Redesigning an antibody against a hydrogenase iron-sulfur protein

The target is the NAD(P)-dependent iron-only hydrogenase iron-sulfur protein from Clostridia, possibly a single domain of it.

Target sequence: MKSLAELQKLKEEVESKIKLRHQEERIRVIVGMGTCGIAAGARDIINKLSDEIDKRNLGDITLTQVGCMGLCEKEPIIKIEKKDGSERTYGNIKADRVQKLVSEELVNERAVENWLITK

Starting antibody Fv, numbered sequentially along VH and along VL: VH: EVQLVESGGGVVQPGRSLRLSCAASGFTLNNYSMHWVRQAPGKGLEWVAVIYNGIDLTYYADSVKGRFTISRDNSKSTLYLQMNNLRAEDTAVYYCARGRVIYDLDNGYPSYYFSYWGQGTLVTVSS VL: QSVLTQPPSVSAAPGQKVTISCSGSSSNIGRYGVSWYQQLPGTAPKLLIYDNDNRKSGIPDRFSGSKSGTSATLGITGLQTGDEADYYCGTNESYTQPAVFGGGTKLTVL

All structures and binding outcomes here are predicted from models of the complex, and none is measured.

The binder bearing VH N31S + Y116D is predicted to fall far short of the starting design. Originally, VH N31 in CDR-H1 rests against target G59, and VH Y116 in CDR-H3 just grazes target D54. The variant has no reliable modelled pose, so its contacts are unknown. An aspartate near D54 could be repelled, but either replacement may be responsible.

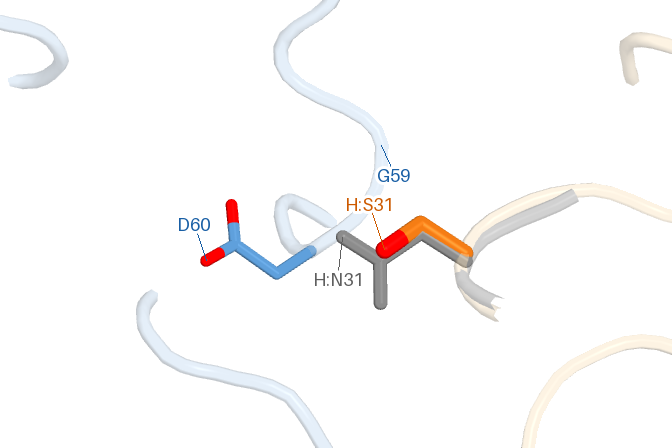
VH N31S near target G59 and D60, laid onto the earlier pose, with the old side chain gray, the new one orange and target residues blue. In every panel, a dashed line is a polar contact in that particular model; the text counts only contacts that most of the models share.

With VH I102F + Y113L, both in CDR-H3, the predicted hold on the target is much looser, and no dependable pose emerges. In the starting design, VH I102 lightly touches target I46, L63 and Q65, while VH Y113 hydrogen-bonds to target S50. Leucine cannot make that bond, and phenylalanine may be too bulky for the space at 102.

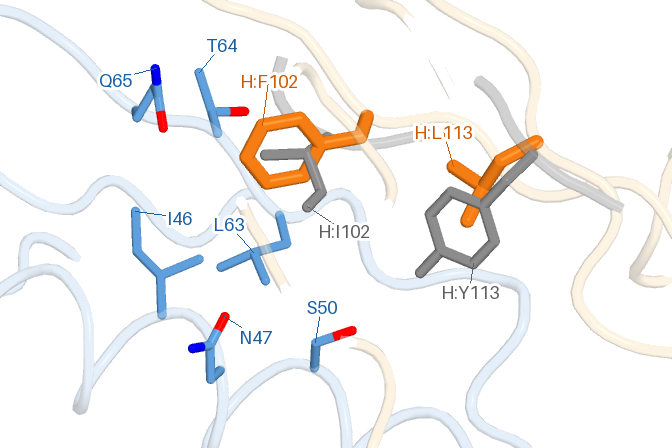
VH I102F + Y113L with target I46, N47, S50, L63, T64 and Q65.

The VH Y32K + D104T variant is expected to bind far more weakly than the starting design, and its placement is uncertain. VH Y32 normally lies against target loop residues N57 and G59 and hydrogen-bonds to their backbone, while VH D104 bonds to target Q65. A flexible lysine is probably a poor substitute for a flat ring, and threonine may not reach Q65.

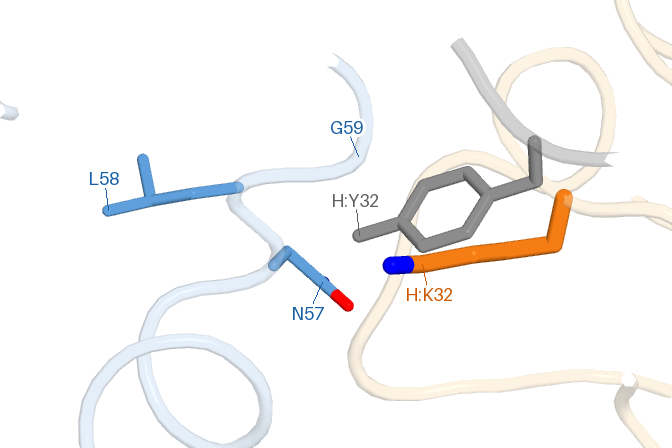
VH Y32K with target N57, L58 and G59.

The binder bearing VH N31L + Y112E is predicted to outperform the starting design and becomes the best design so far. Where asparagine met only target G59, VH L31 also packs against target E24 and D60. In CDR-H3, VH Y112 hardly reached target L20, whereas E112 forms a salt bridge with target R21. The pose shifts, bringing VH Y52 onto R21 and costing VL K56 its salt bridge to target D54. Broader packing and the new charge pair could both contribute.

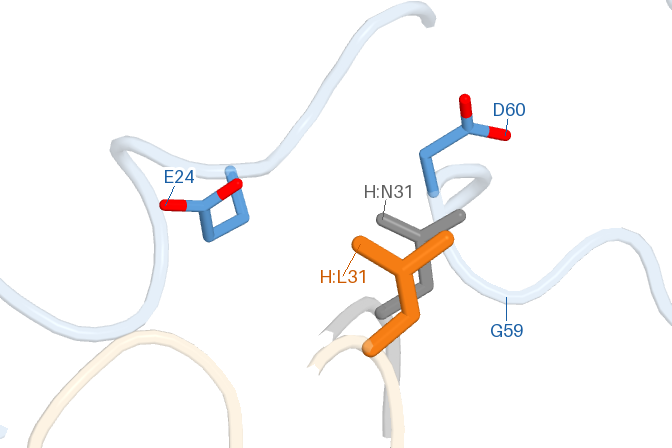
VH N31L with target E24, G59 and D60.

Adding VH G54K + VL Y50S leaves the predicted hold neither tighter nor looser, and the pair is not kept. In CDR-H2, VH K54 packs on target E24 and bonds to its backbone, where glycine barely made contact. The framework residue VL Y50 had bonded to target N47 and packed on target S50, but serine makes no lasting contact. A gain may offset a loss, although a shift in pose complicates that reading.

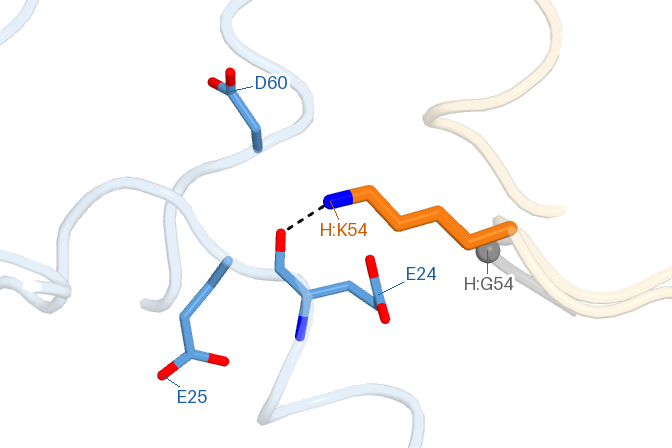
VH G54K with target E24, E25 and D60.

The VH L31I + I102Y variant is expected to bind far more weakly than the best design so far, and it has no trustworthy pose. Isoleucine branches closer to the backbone than leucine and may not reproduce the packing on target E24, G59 and D60. VH I102 sits just beside target S50 and L63. Both aromatic replacements there accompany large losses, which suggests limited room, though neither is tested alone.

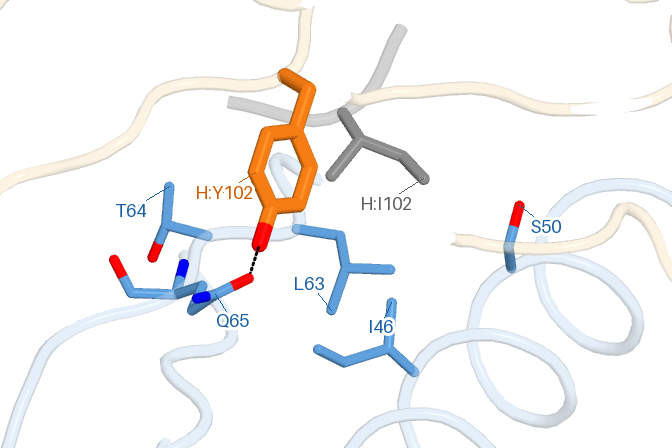
VH I102Y with target I46, S50, L63, T64 and Q65.

The binder bearing VH R100L + G108D, both in CDR-H3, is predicted to underperform the best design so far by a wide margin. VH R100 had packed against target D54 and formed a salt bridge with it, which leucine cannot do. Aspartate at VH 108 puts a charge where glycine skimmed the hydrophobic target I18, and may also restrict the loop. Without a credible pose, both explanations remain tentative.

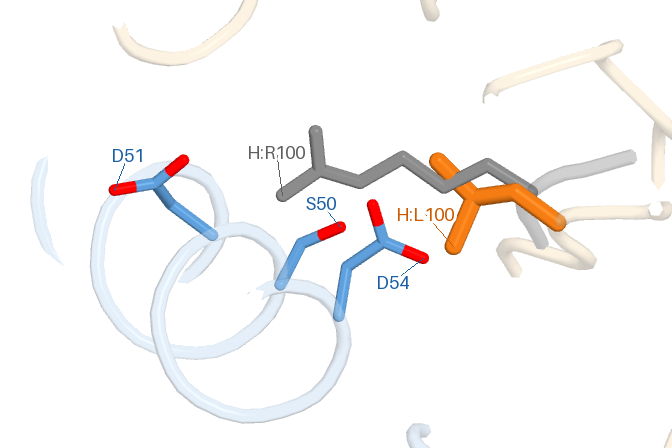
VH R100L with target S50, D51 and D54.

With VH L31S + Y52T, the predicted hold is much looser, and the model cannot place the binder with confidence. VH L31 had covered target E24, G59 and D60, and VH Y52 in CDR-H2 had lain against target R21. Both replacements are smaller and probably give up that packing.

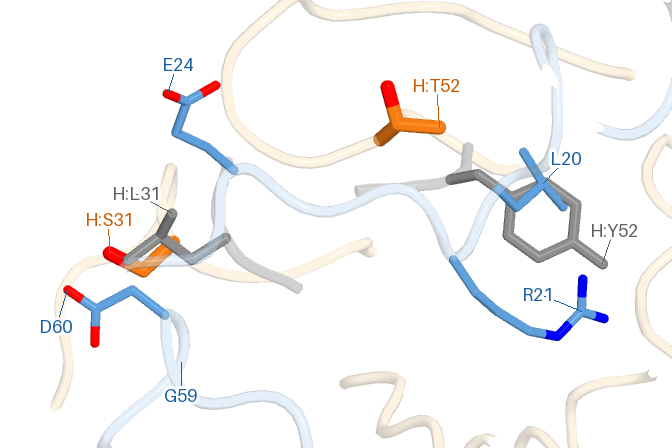
VH L31S + Y52T with target L20, R21, E24, G59 and D60.

The VH N30R + Y32F variant is expected to bind far more strongly than the best design so far, and it takes over that role. VH N30 in CDR-H1 had no stable contact, while R30 packs against target E24 and forms a salt bridge with it. VH F32 gives up tyrosine's hydrogen bonds but packs on target N57 and G59, so the hydroxyl appears dispensable. VH N53 also gains a bond to the backbone of target R21. The salt bridge is a plausible source of the gain, but it is not isolated.

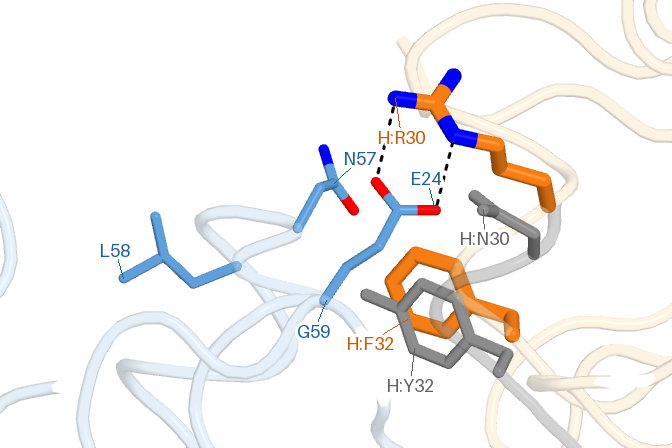
VH N30R + Y32F with target E24, N57, L58 and G59.

The binder bearing VH F27Y + D104F is predicted to underperform the best design so far. Either ring at VH 27 in CDR-H1 packs on target N57. VH F104 trades aspartate's hydrogen bond to target Q65 for packing on target H22, T62 and T64. The pose shifts, and VH R100 loses its salt bridge to target D54. New local packing may therefore cost more elsewhere than it brings.

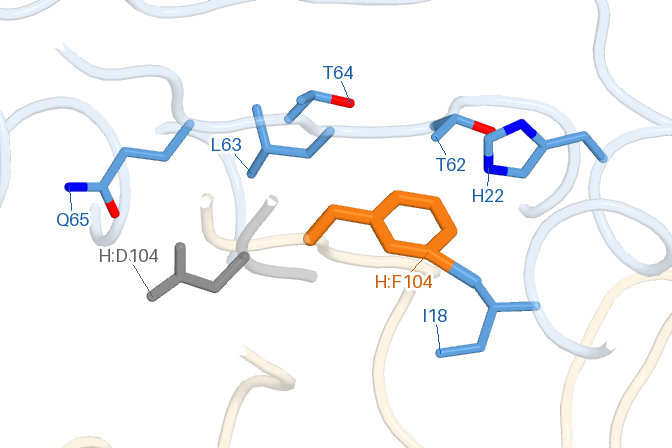
VH D104F with target I18, H22, T62, L63, T64 and Q65.

VH S115L + VL Y50E loosens the predicted hold greatly. At the end of CDR-H3, VH L115 merely packs on target D54, to which serine had hydrogen-bonded. VL E50 bonds to target S50 but loses tyrosine's packing there and its bonds to target N47 and D51. Since an earlier variant tolerated serine at VL 50, losing the ring seems an incomplete explanation. The added negative charge near this acidic helix, or the lost bond to D54, may matter more.

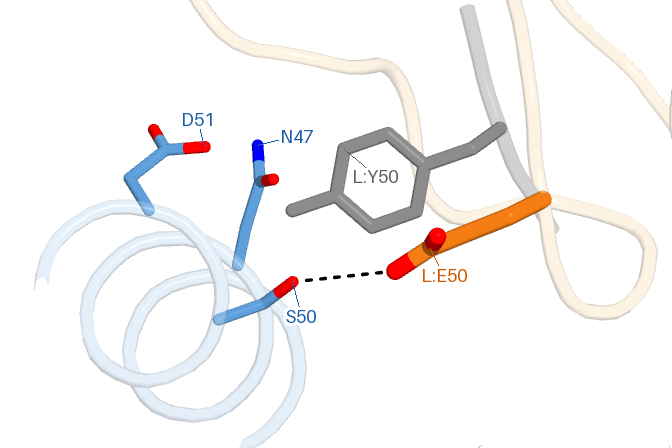
VL Y50E with target N47, S50 and D51.

The VH F32R + L105E variant is expected to bind far more weakly than the best design so far, and yields no convincing pose. VH L105 in CDR-H3 had nestled among target K11, V14, T64 and V66 while pairing its backbone with target Q65. Burying glutamate against the valines would probably be costly. Arginine at VH 32, like lysine earlier, also removes the ring from target N57 and G59.

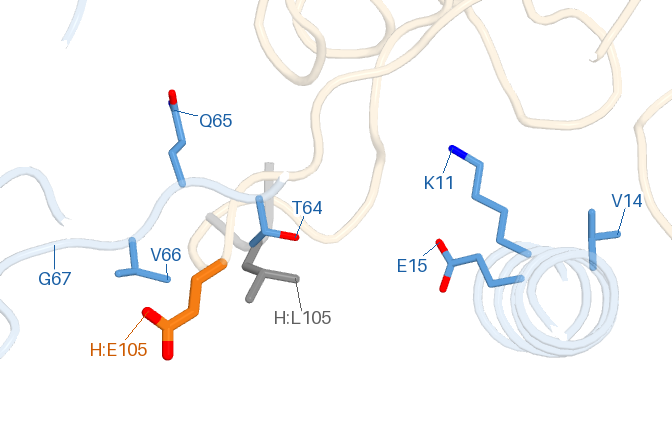
VH L105E with target K11, V14, E15, T64, Q65, V66 and G67.

The binder bearing VH G26H + D104T is predicted to do worse than the best design so far. In CDR-H1, VH H26 keeps glycine's backbone bond to target N57 and adds no contact. VH T104 loses the hydrogen bond to target Q65 and hardly touches it, and neighbouring VH L105 comes away from target V66. This stretch of CDR-H3 seems to fit less closely.

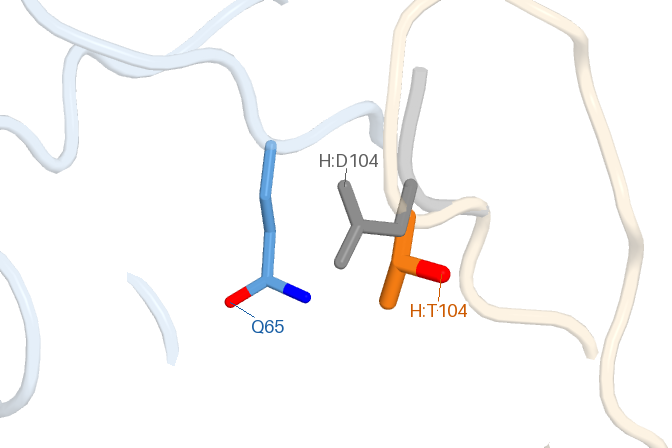
VH D104T with target Q65.

With VH Y103D + Y116W, the predicted hold is much looser. VH Y103 in CDR-H3 had packed on target V14, I18, H22 and T64 and hydrogen-bonded to H22. Aspartate keeps the backbone pairing with target L63 and Q65, but packs only on target T62 and T64. VH W116 stays at the fringe near target D54, much as tyrosine did. The likelier cause is the missing ring at 103, which had bridged the target's first helix and its strand.

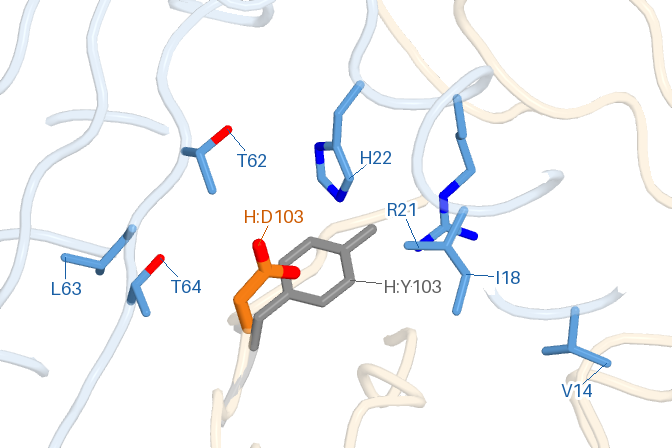
VH Y103D with target V14, I18, R21, H22, T62, L63 and T64.

The VH F32P + S115H variant is predicted to bind more weakly than the best design so far. VH P32 only brushes target G59, whereas phenylalanine covered both N57 and G59. VH H115, like leucine before it, packs on target D54 without serine's hydrogen bond. Either loss could account for the decline.

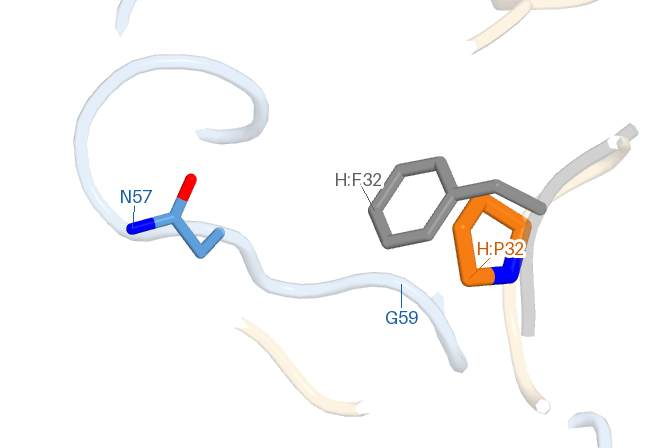
VH F32P with target N57 and G59.

The binder bearing VL N54L + S57Q, both in CDR-L2, is predicted to outperform the best design so far and replaces it. VL L54 keeps asparagine's packing on target N47 and extends it to target R43, whose long side chain offers nonpolar surface. VL Q57 contacts target D51 just as serine did. New backbone bonds link VL D51 to R43 and VL R55 to N47, suggesting that the loop sits more snugly on the helix. VH D104 loses its bond to target Q65, so that bond appears not to be essential.

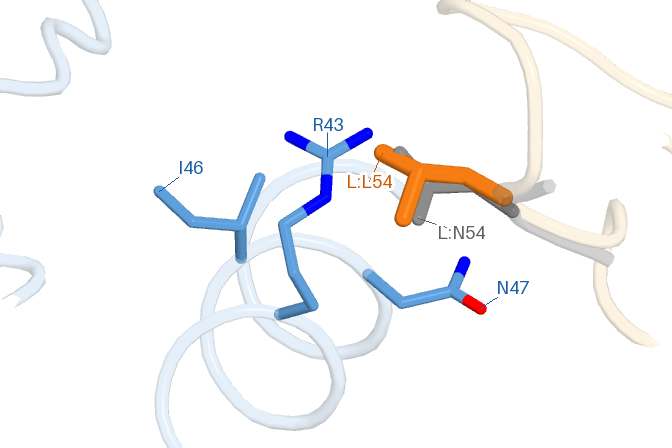
VL N54L with target R43, I46 and N47.

With VH L57K + VL Q57S, the predicted hold is about unchanged, and the pair is not kept. In CDR-H2, VH K57 loses leucine's packing on target K17, perhaps through charge repulsion. Restored VL S57 scarcely touches target D51, where glutamine packed and made a backbone bond. Meanwhile, VH Y103 gains packing on target V14, K17 and R21, which may compensate. The result hints that VL L54 matters more than VL Q57, though it does not prove it.

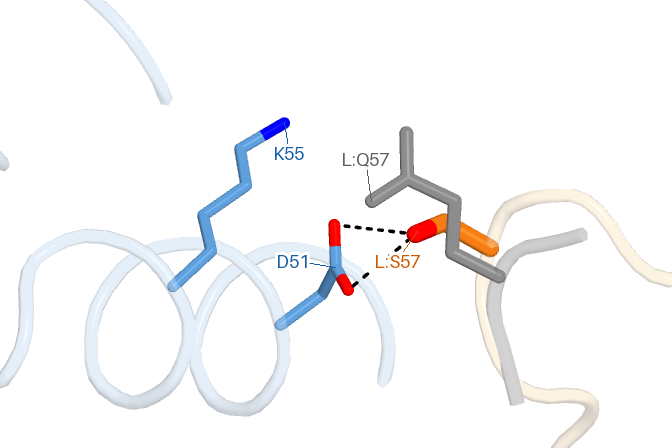
VL Q57S with target D51 and K55.

The best design overall carries VH N30R + N31L + Y32F + Y112E and VL N54L + S57Q. It is predicted to bind far better than the starting design, and its interface is modelled with confidence.

Final sequence: VH: EVQLVESGGGVVQPGRSLRLSCAASGFTLRLFSMHWVRQAPGKGLEWVAVIYNGIDLTYYADSVKGRFTISRDNSKSTLYLQMNNLRAEDTAVYYCARGRVIYDLDNGYPSEYFSYWGQGTLVTVSS VL: QSVLTQPPSVSAAPGQKVTISCSGSSSNIGRYGVSWYQQLPGTAPKLLIYDNDLRKQGIPDRFSGSKSGTSATLGITGLQTGDEADYYCGTNESYTQPAVFGGGTKLTVL

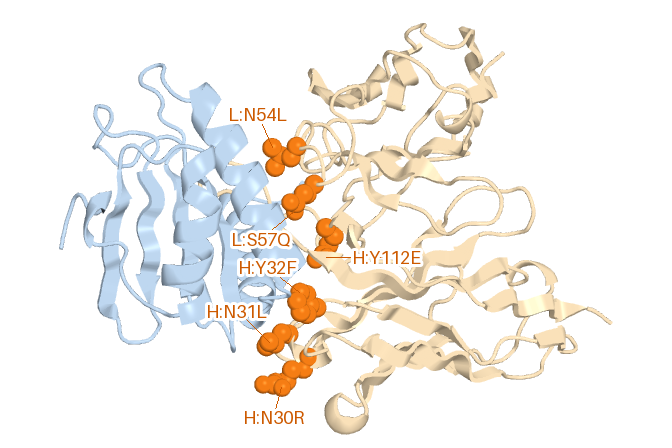
The whole final complex, with the target pale blue, the binder pale orange and side chains that differ from the start as orange spheres.

The predictions favor a binder that pairs CDR-H3 with the backbone of target strand residues L63 and Q65, with an aromatic ring at VH 103, aspartate at VH 104 and a hydrophobic leucine at VH 105. Around the target's N57 and G59 loop, they favor leucine at VH 31 and a ring at VH 32. They also favor complementary charges, with VH R30 facing target E24 and VH E112 facing target R21. Along the target helix from R43 to D54, the preferred arrangement has VL L54 and acidic CDR-L2 residues at R43, VL Y50 and VH Y113 bonding to S50, and VH R98, VH R100, VH S115 and VL K56 around D54.

The predictions argue against aromatic bulk at VH 102, charges at VH 32, acids at VH 103, VH 105 or VL 50, serine at VH 31, and larger residues at VH 115. Because every variant changes two residues, these preferences are inferences, best supported where several variants agree.